# Fitting a minibinder to a surface loop of MsrA

A leucine sits among polar neighbours on a surface loop of peptide methionine sulfoxide reductase MsrA, an enzyme that repairs oxidized methionine. A 63-residue minibinder was modelled against this site, and each variant was made from and compared with the best design so far, called the template. All structures and effects on binding came from computational prediction, and none was measured.

Target sequence: MAKATFGAGCFWGVEASFRQLHGVQDVAAGYEGGKLDNPTYRDVCTDLTGHAEVVEIDFNPDEIRFEQLLEAFFGLHDPTQLNRQGPDWGTQYRSVIFYHSPEQQTVAQAFIDRLTAEKRFPRPIVTQVVPAATFWRAEEYHQRYLEKRGLATCHI

Starting binder: GFSVDAFFDRYAPYLPREATRETFRRIFAAYSAGARSDEERRRIGERMLRENSVNFRRNYLRR

Computed backbone of the complex, before any changes:
């Protein structure tokens, strides 16, 4: 069992998207990257904590590779939007990869370099690649949010 | 000296409604735990705003 942590804007849809993937055993919505301990959603919405909304993924590397998670990550959001995702403005919505190993760092950077060389996106990729920090699990209201409302398999 | 509340009050108009004196004090305390002077505390506060707040950058710095 390995871990991966991504921020790609509002974590409701991101959580639902990763949970659908074969080889993903669990997904938790949370906050990561800022200095405030035990942050609430309201704290994060101050636009002052430095926390990103993230999902922390437990995956079986024999069933899904980290590179396949990266492909999903870059397919589900616009990684060229600095400190926002669509209509959601704030550092909480930033595109970010919190790596759990030097291998994940190397693979993530090589993946970004390849997408850049391929011109996959019309503007530069601004995704941050930084070491994993403490993951602060978000309030239970946010966990499986779309699933609880019967929307987990709805179109983007 | 440096007053965290006075600092916050100066910039509060450029921040989201969720940012209150109470939340700012708590977040600032986390960022300034190692600070040893009022000048260092002011610099930390300015860095917090500039680096963490899209609202501050857009509304105060016009970026």
């Amino acid at each position: 069992m390995a871990k991966a942590t991504f921020g790609a804007g509002c974590f409701w849809g991101v959580e639902a998207s990763f949970r659908q993937l074969h080889g993903v055993q669990d997904v938790a919505a949370g906050y990561e990257g800022g200095k405030l301990d035990n942050p609430t959603y309201r704290d994060v919405c101050t636009d002052l904590t430095g926390h990103a909304e993230v999902v922390e993924i437990d995956f079986n590397p024999d069933e899904i590779r980290f590179e396949q998670l990266l492909e999903a990550f870059f397919g589900l959001h616009d990684p060229t939007q600095l400190n926002r995702q669509g209509p959601d403005w704030g550092t909480q919505y930033r595109s970010v990869i919190f790596y759990h190993s030097p291998e994940q760092q190397t693979v993530a950077q090589a993946f970004i370099d390849r997408l850049t060389a391929e011109k996959r996106f019309p503007r530069p990729i601004v995704t941050q690649v930084v070491p994993a920090a403490t993951f602060w699990r978000a309030e239970e209201y946010h966990q499986r949010y779309l699933e609880k409302r019967g929307l987990a398999t709805c179109h983007i | 000296g440096f007053s965290v509340d006075a600092f916050f009050d100066r910039y509060a108009p450029y921040l989201p409604r969720e940012a209150t004196r109470e939340t700012f004090r708590r977040i600032f305390a986390a960022y300034s735990a190692g600070a040893r002077s009022d000048e260092e505390r002011r610099r930390i506060g300015e860095r917090m705003l500039r680096e963490n707040s899209v609202n501050f950058r857009r509304n105060y710095l016009r970026r």

Initially, binder L15, F24, I27 and N52 surrounded target L48, while binder residues 53 to 55 hydrogen-bonded to target D47. Binder E18 rested against target C45 and T46, binder Y31 bonded to the backbone of target K35 and T49, and binder R26 formed a salt bridge with target D43.

## Around the target's leucine loop

The first variant combined E18S with F24L and ranked worse. Serine replaced the glutamate's packing with hydrogen bonds to the backbone of target C45 and T46, but leucine only grazed target L48, where the larger phenylalanine had packed. Binder S53 also lost its hydrogen bond to target D47. The new bonds apparently did not repay these losses.

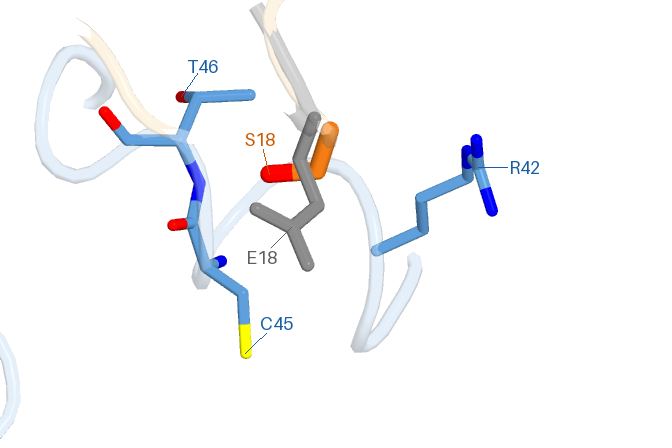
E18S beside target R42, C45 and T46, with the old side chain gray, the new one orange and target residues blue. Here and below, any dashes link polar atoms that lie close in one sampled model; the discussion ignores those that don't recur across predictions.

T23I with Y31E was predicted to weaken binding greatly. The threonine had been peripheral, whereas the tyrosine had both packed against and bonded to target K35 and T49. Losing that ring is a plausible cause, but the variant could not be placed reliably, so its contacts are unknown.

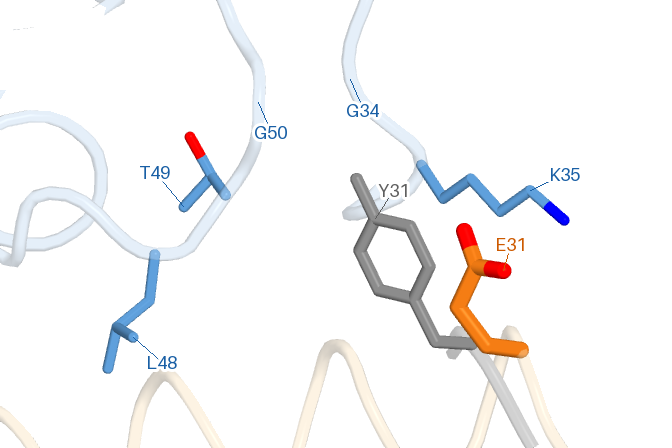
Y31E laid onto the template's pose, near target G34, K35, L48, T49 and G50.

The calculation strongly disfavored L49F with S53M. Binder L49 had only brushed target L48, while the serine had hydrogen-bonded to target D47. No dependable complex emerged. Methionine lacks the serine's hydroxyl, and either larger side chain may have crowded the loop.

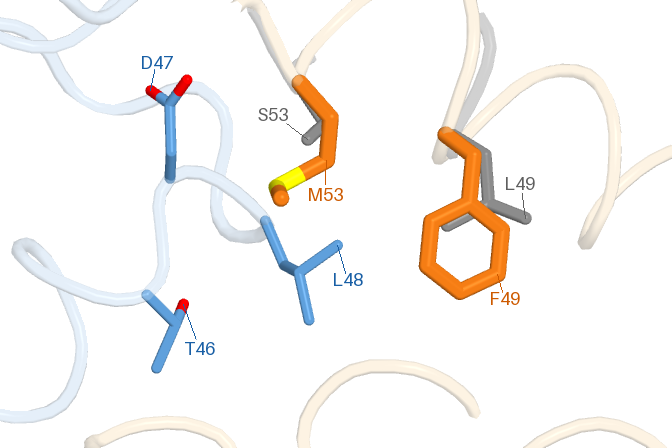
S53M and L49F near target T46, D47 and L48.

I27Y with L49I ranked far worse. Binder I27 had fitted against target L48 and T49, where a tyrosine ring may be too large. The variant's placement was uncertain, however, and the swap at the lightly engaged binder position 49 could also have contributed.

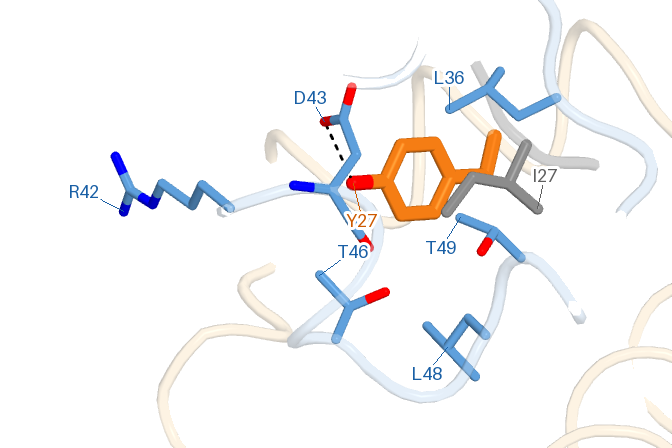
I27Y among target L36, R42, D43, T46, L48 and T49.

N52K with S53N was expected to reduce affinity. The original asparagine had bonded to the backbone of target L48 and packed against L48 and G50, while lysine merely skimmed target D47 and T91. Binder N53 and Y31 found new bonds to the target backbone, but binder L15 and P16 lost packing. The starting design remained the template.

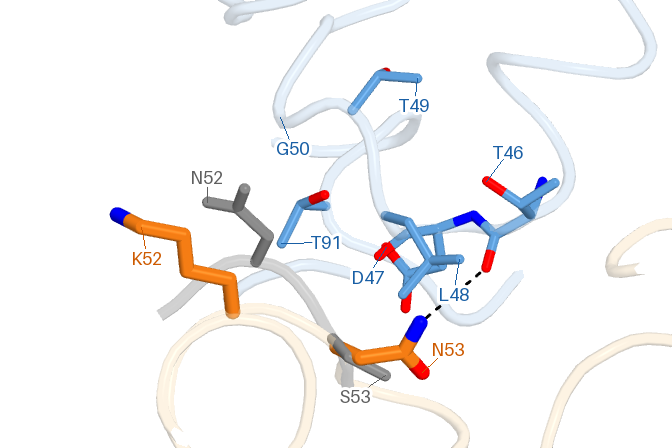
N52K and S53N beside target T46 through G50 and T91.

## The binder's first loop and neighbouring helices

P16V with E51R was predicted to strengthen binding and became the template. Proline had touched target T46 and D47, and valine kept only T46. Binder position 51 stayed at the fringe of target T91 despite its reversed charge. Binder V54 gained packing against target W89, which may have helped, but the local contacts do not explain the gain.

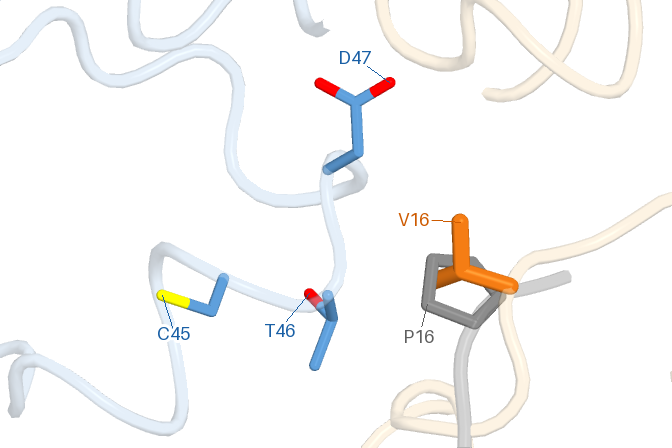
P16V near target C45, T46 and D47.

Pairing E18I with S53A was predicted to be highly damaging. The glutamate had lain against target C45 and T46, and in this template the serine only lightly touched target D47 and L48. Both swaps removed polar groups beside a largely polar surface, a possible cost, although no trustworthy pose was available to check it.

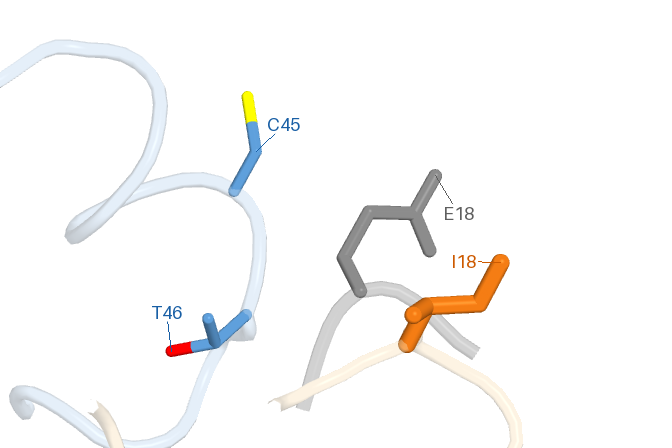
E18I beside target C45 and T46.

E18D with A30L ranked far worse. Aspartate kept the charge but shortened the side chain that had reached target C45 and T46, while leucine added bulk where alanine had met target L36. With the binding geometry unresolved, either lost reach or crowding could have been responsible.

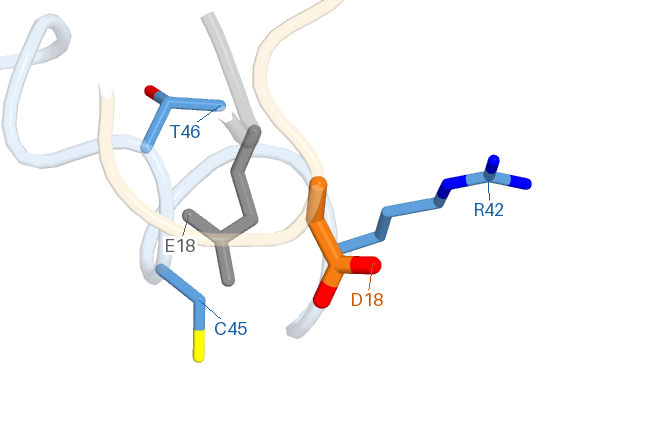
E18D near target R42, C45 and T46.

F24Y with Y31F was expected to reduce affinity sharply. One swap added a hydroxyl to the ring resting on target L48, and the other removed the hydroxyl from the ring bonded to the backbone of target T49. No reliable arrangement was found, perhaps because the variant put a polar group at a hydrophobic contact while deleting one that had a partner.

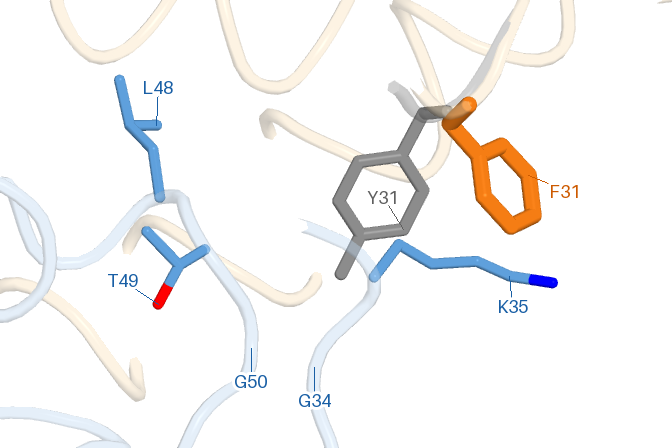
Y31F laid onto the template's pose, near target G34, K35, L48, T49 and G50.

E18H with M48L was disfavored by the calculation. Histidine gave up the glutamate's packing and scarcely reached target T46, while binder position 48 remained marginal. Binder R17 gained bonds to the backbone of target C45 and W89, but binder V16 and I27 came off target T46, and binder N52 lost its bond to target L48. The exchange seems to have been a poor one.

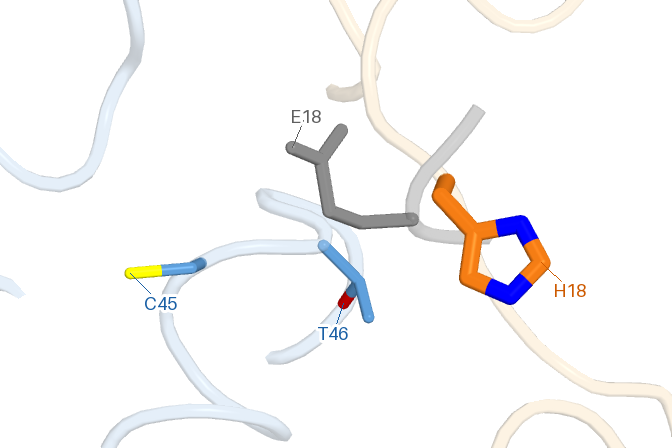
E18H beside target C45 and T46.

## Helix 4 and the rim of the interface

S32T with V54A was predicted to be tolerated, ranking about the same, and was not carried forward. Neither residue at binder position 32 made lasting contact. Alanine lost the valine's packing against target W89 and G90 but kept its backbone hydrogen bond to target D47, suggesting that the main chain mattered more here than the side chain.

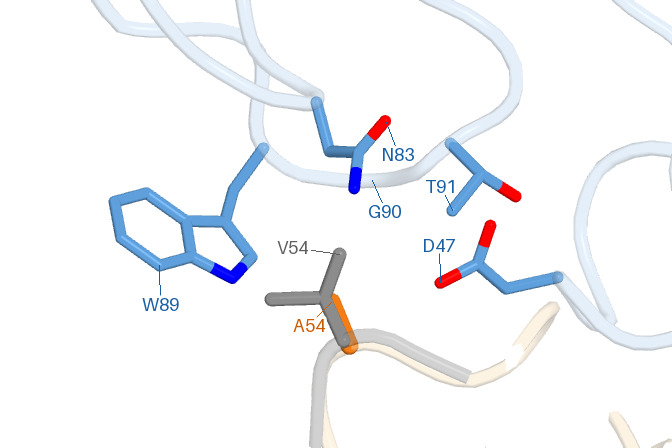
V54A among target D47, N83, W89, G90 and T91.

The calculation favored T23S with N55K, and both swaps entered the template. Before and after, these positions made only glancing contact with target T46 and D47, respectively, and binder E18 and V54 actually lost some packing. Lysine may complement the negative charge of target D47, but the contacts offer no clear explanation.

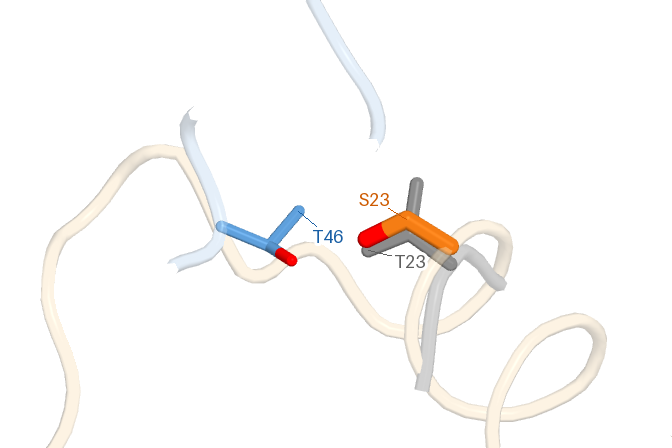
T23S beside target T46.

## Helix 2 and the flanking contacts

S23D with Y31F was predicted to weaken binding substantially. Aspartate formed a salt bridge with target R42 but also approached the like charge of target D43. Phenylalanine retained packing against target K35 and T49 without the tyrosine's hydrogen bond. The binder shifted, engaging its R17 while its V16, I27 and N52 lost contacts. Repulsion, the missing bond or both may have displaced it.

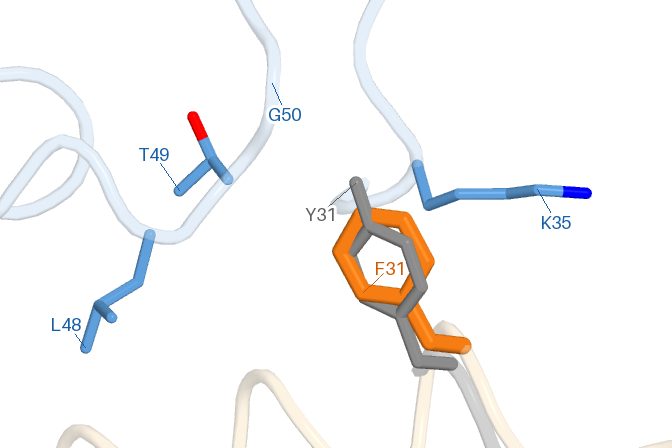
Y31F near target K35, L48, T49 and G50.

L15Y with R51Y ranked far worse. The replaced residues had hardly touched target L48 and T91, respectively, and the variant had no well-defined pose. The rings may have been hard to accommodate, but such slight prior contacts leave the result unexplained.

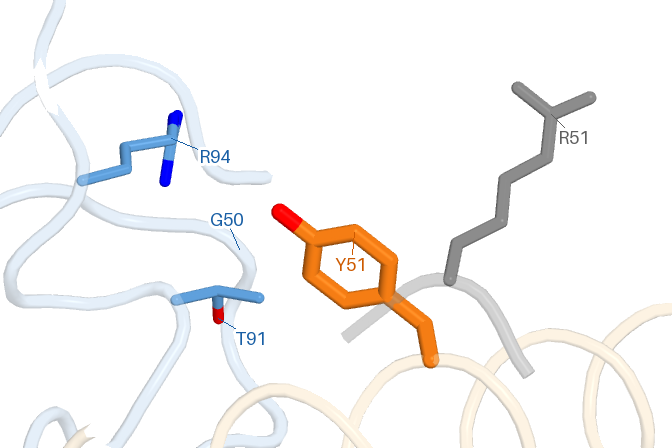
R51Y laid onto the template's pose, near target G50, T91 and R94.

E18N with R58P was strongly disfavored by the calculation. Asparagine lost the packing against target C45, and proline, which can disrupt a helix, gave up a faint contact with target W89. The binder again moved to engage its R17, losing packing by its V16 and I27 on target T46 and the bond from its N52 to target L48.

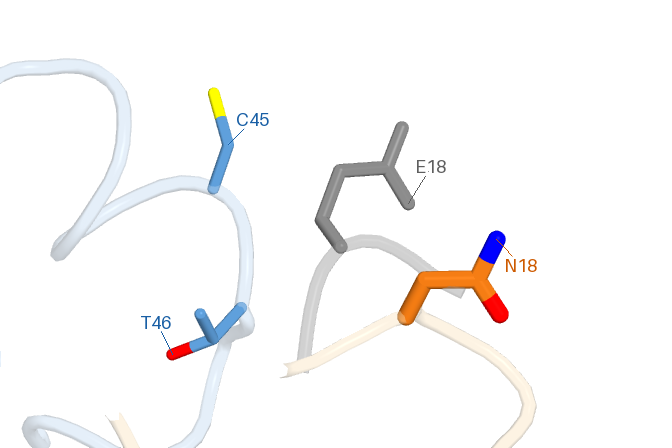
E18N beside target C45 and T46.

Y31W with R51E was expected to enhance affinity, and the pair was kept. Tryptophan still lay against target K35 but hydrogen-bonded to the backbone of target L48 instead of T49. The restored binder E51 had no persistent contact. Binder E18 gained packing against target R42 and T46, and binder A19 against T46, although binder N52 lost some contacts. An indole, like a phenol, offers both a ring and a hydrogen-bond donor, which may explain its fit, but neither swap was tested alone.

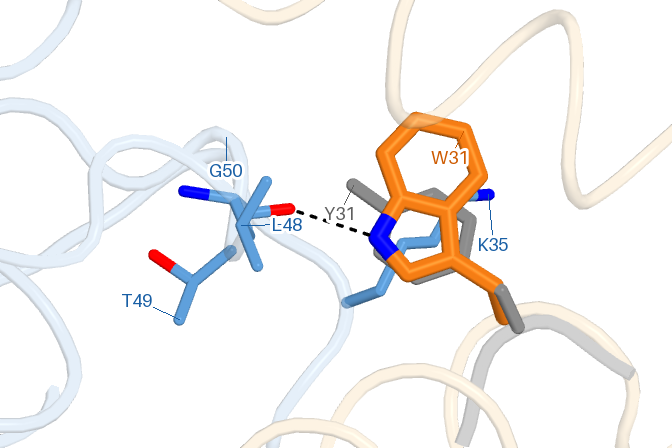
Y31W near target K35, L48, T49 and G50.

## The interface as a whole

The best design carried P16V, T23S, Y31W and N55K. It ranked far better than the start, and its interface was predicted with confidence.

Final binder: GFSVDAFFDRYAPYLVREATRESFRRIFAAWSAGARSDEERRRIGERMLRENSVKFRRNYLRR

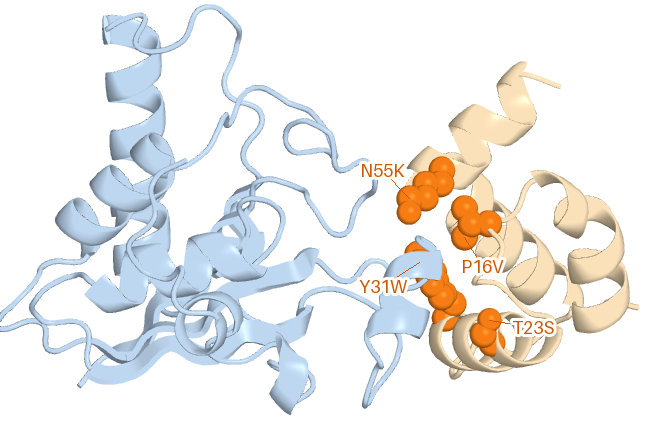
The final complex, with the target pale blue, the binder pale orange and side chains that differ from the start as orange spheres.

Because the swaps came in pairs, the preferences of single positions remain inferences. The predictions favor a binder that covers target L48 with hydrophobic side chains, its F24 and I27, and hydrogen-bonds to the loop around it. Compact polar residues, binder N52 and S53, supply bonds to target D47 and L48, aided by the backbone of binder positions 54 and 55. Position 54 tolerates alanine as well as valine.

On the flanks, the predictions favor a small binder A30 and an aromatic hydrogen-bond donor at position 31 against target K35, with binder V16, E18 and A19 around target T46 and binder R26 retained opposite target D43. They argue against replacing binder E18, enlarging binder positions 27, 30, 52 or 53, removing the ring or donor at position 31, or placing an acid close to target D43.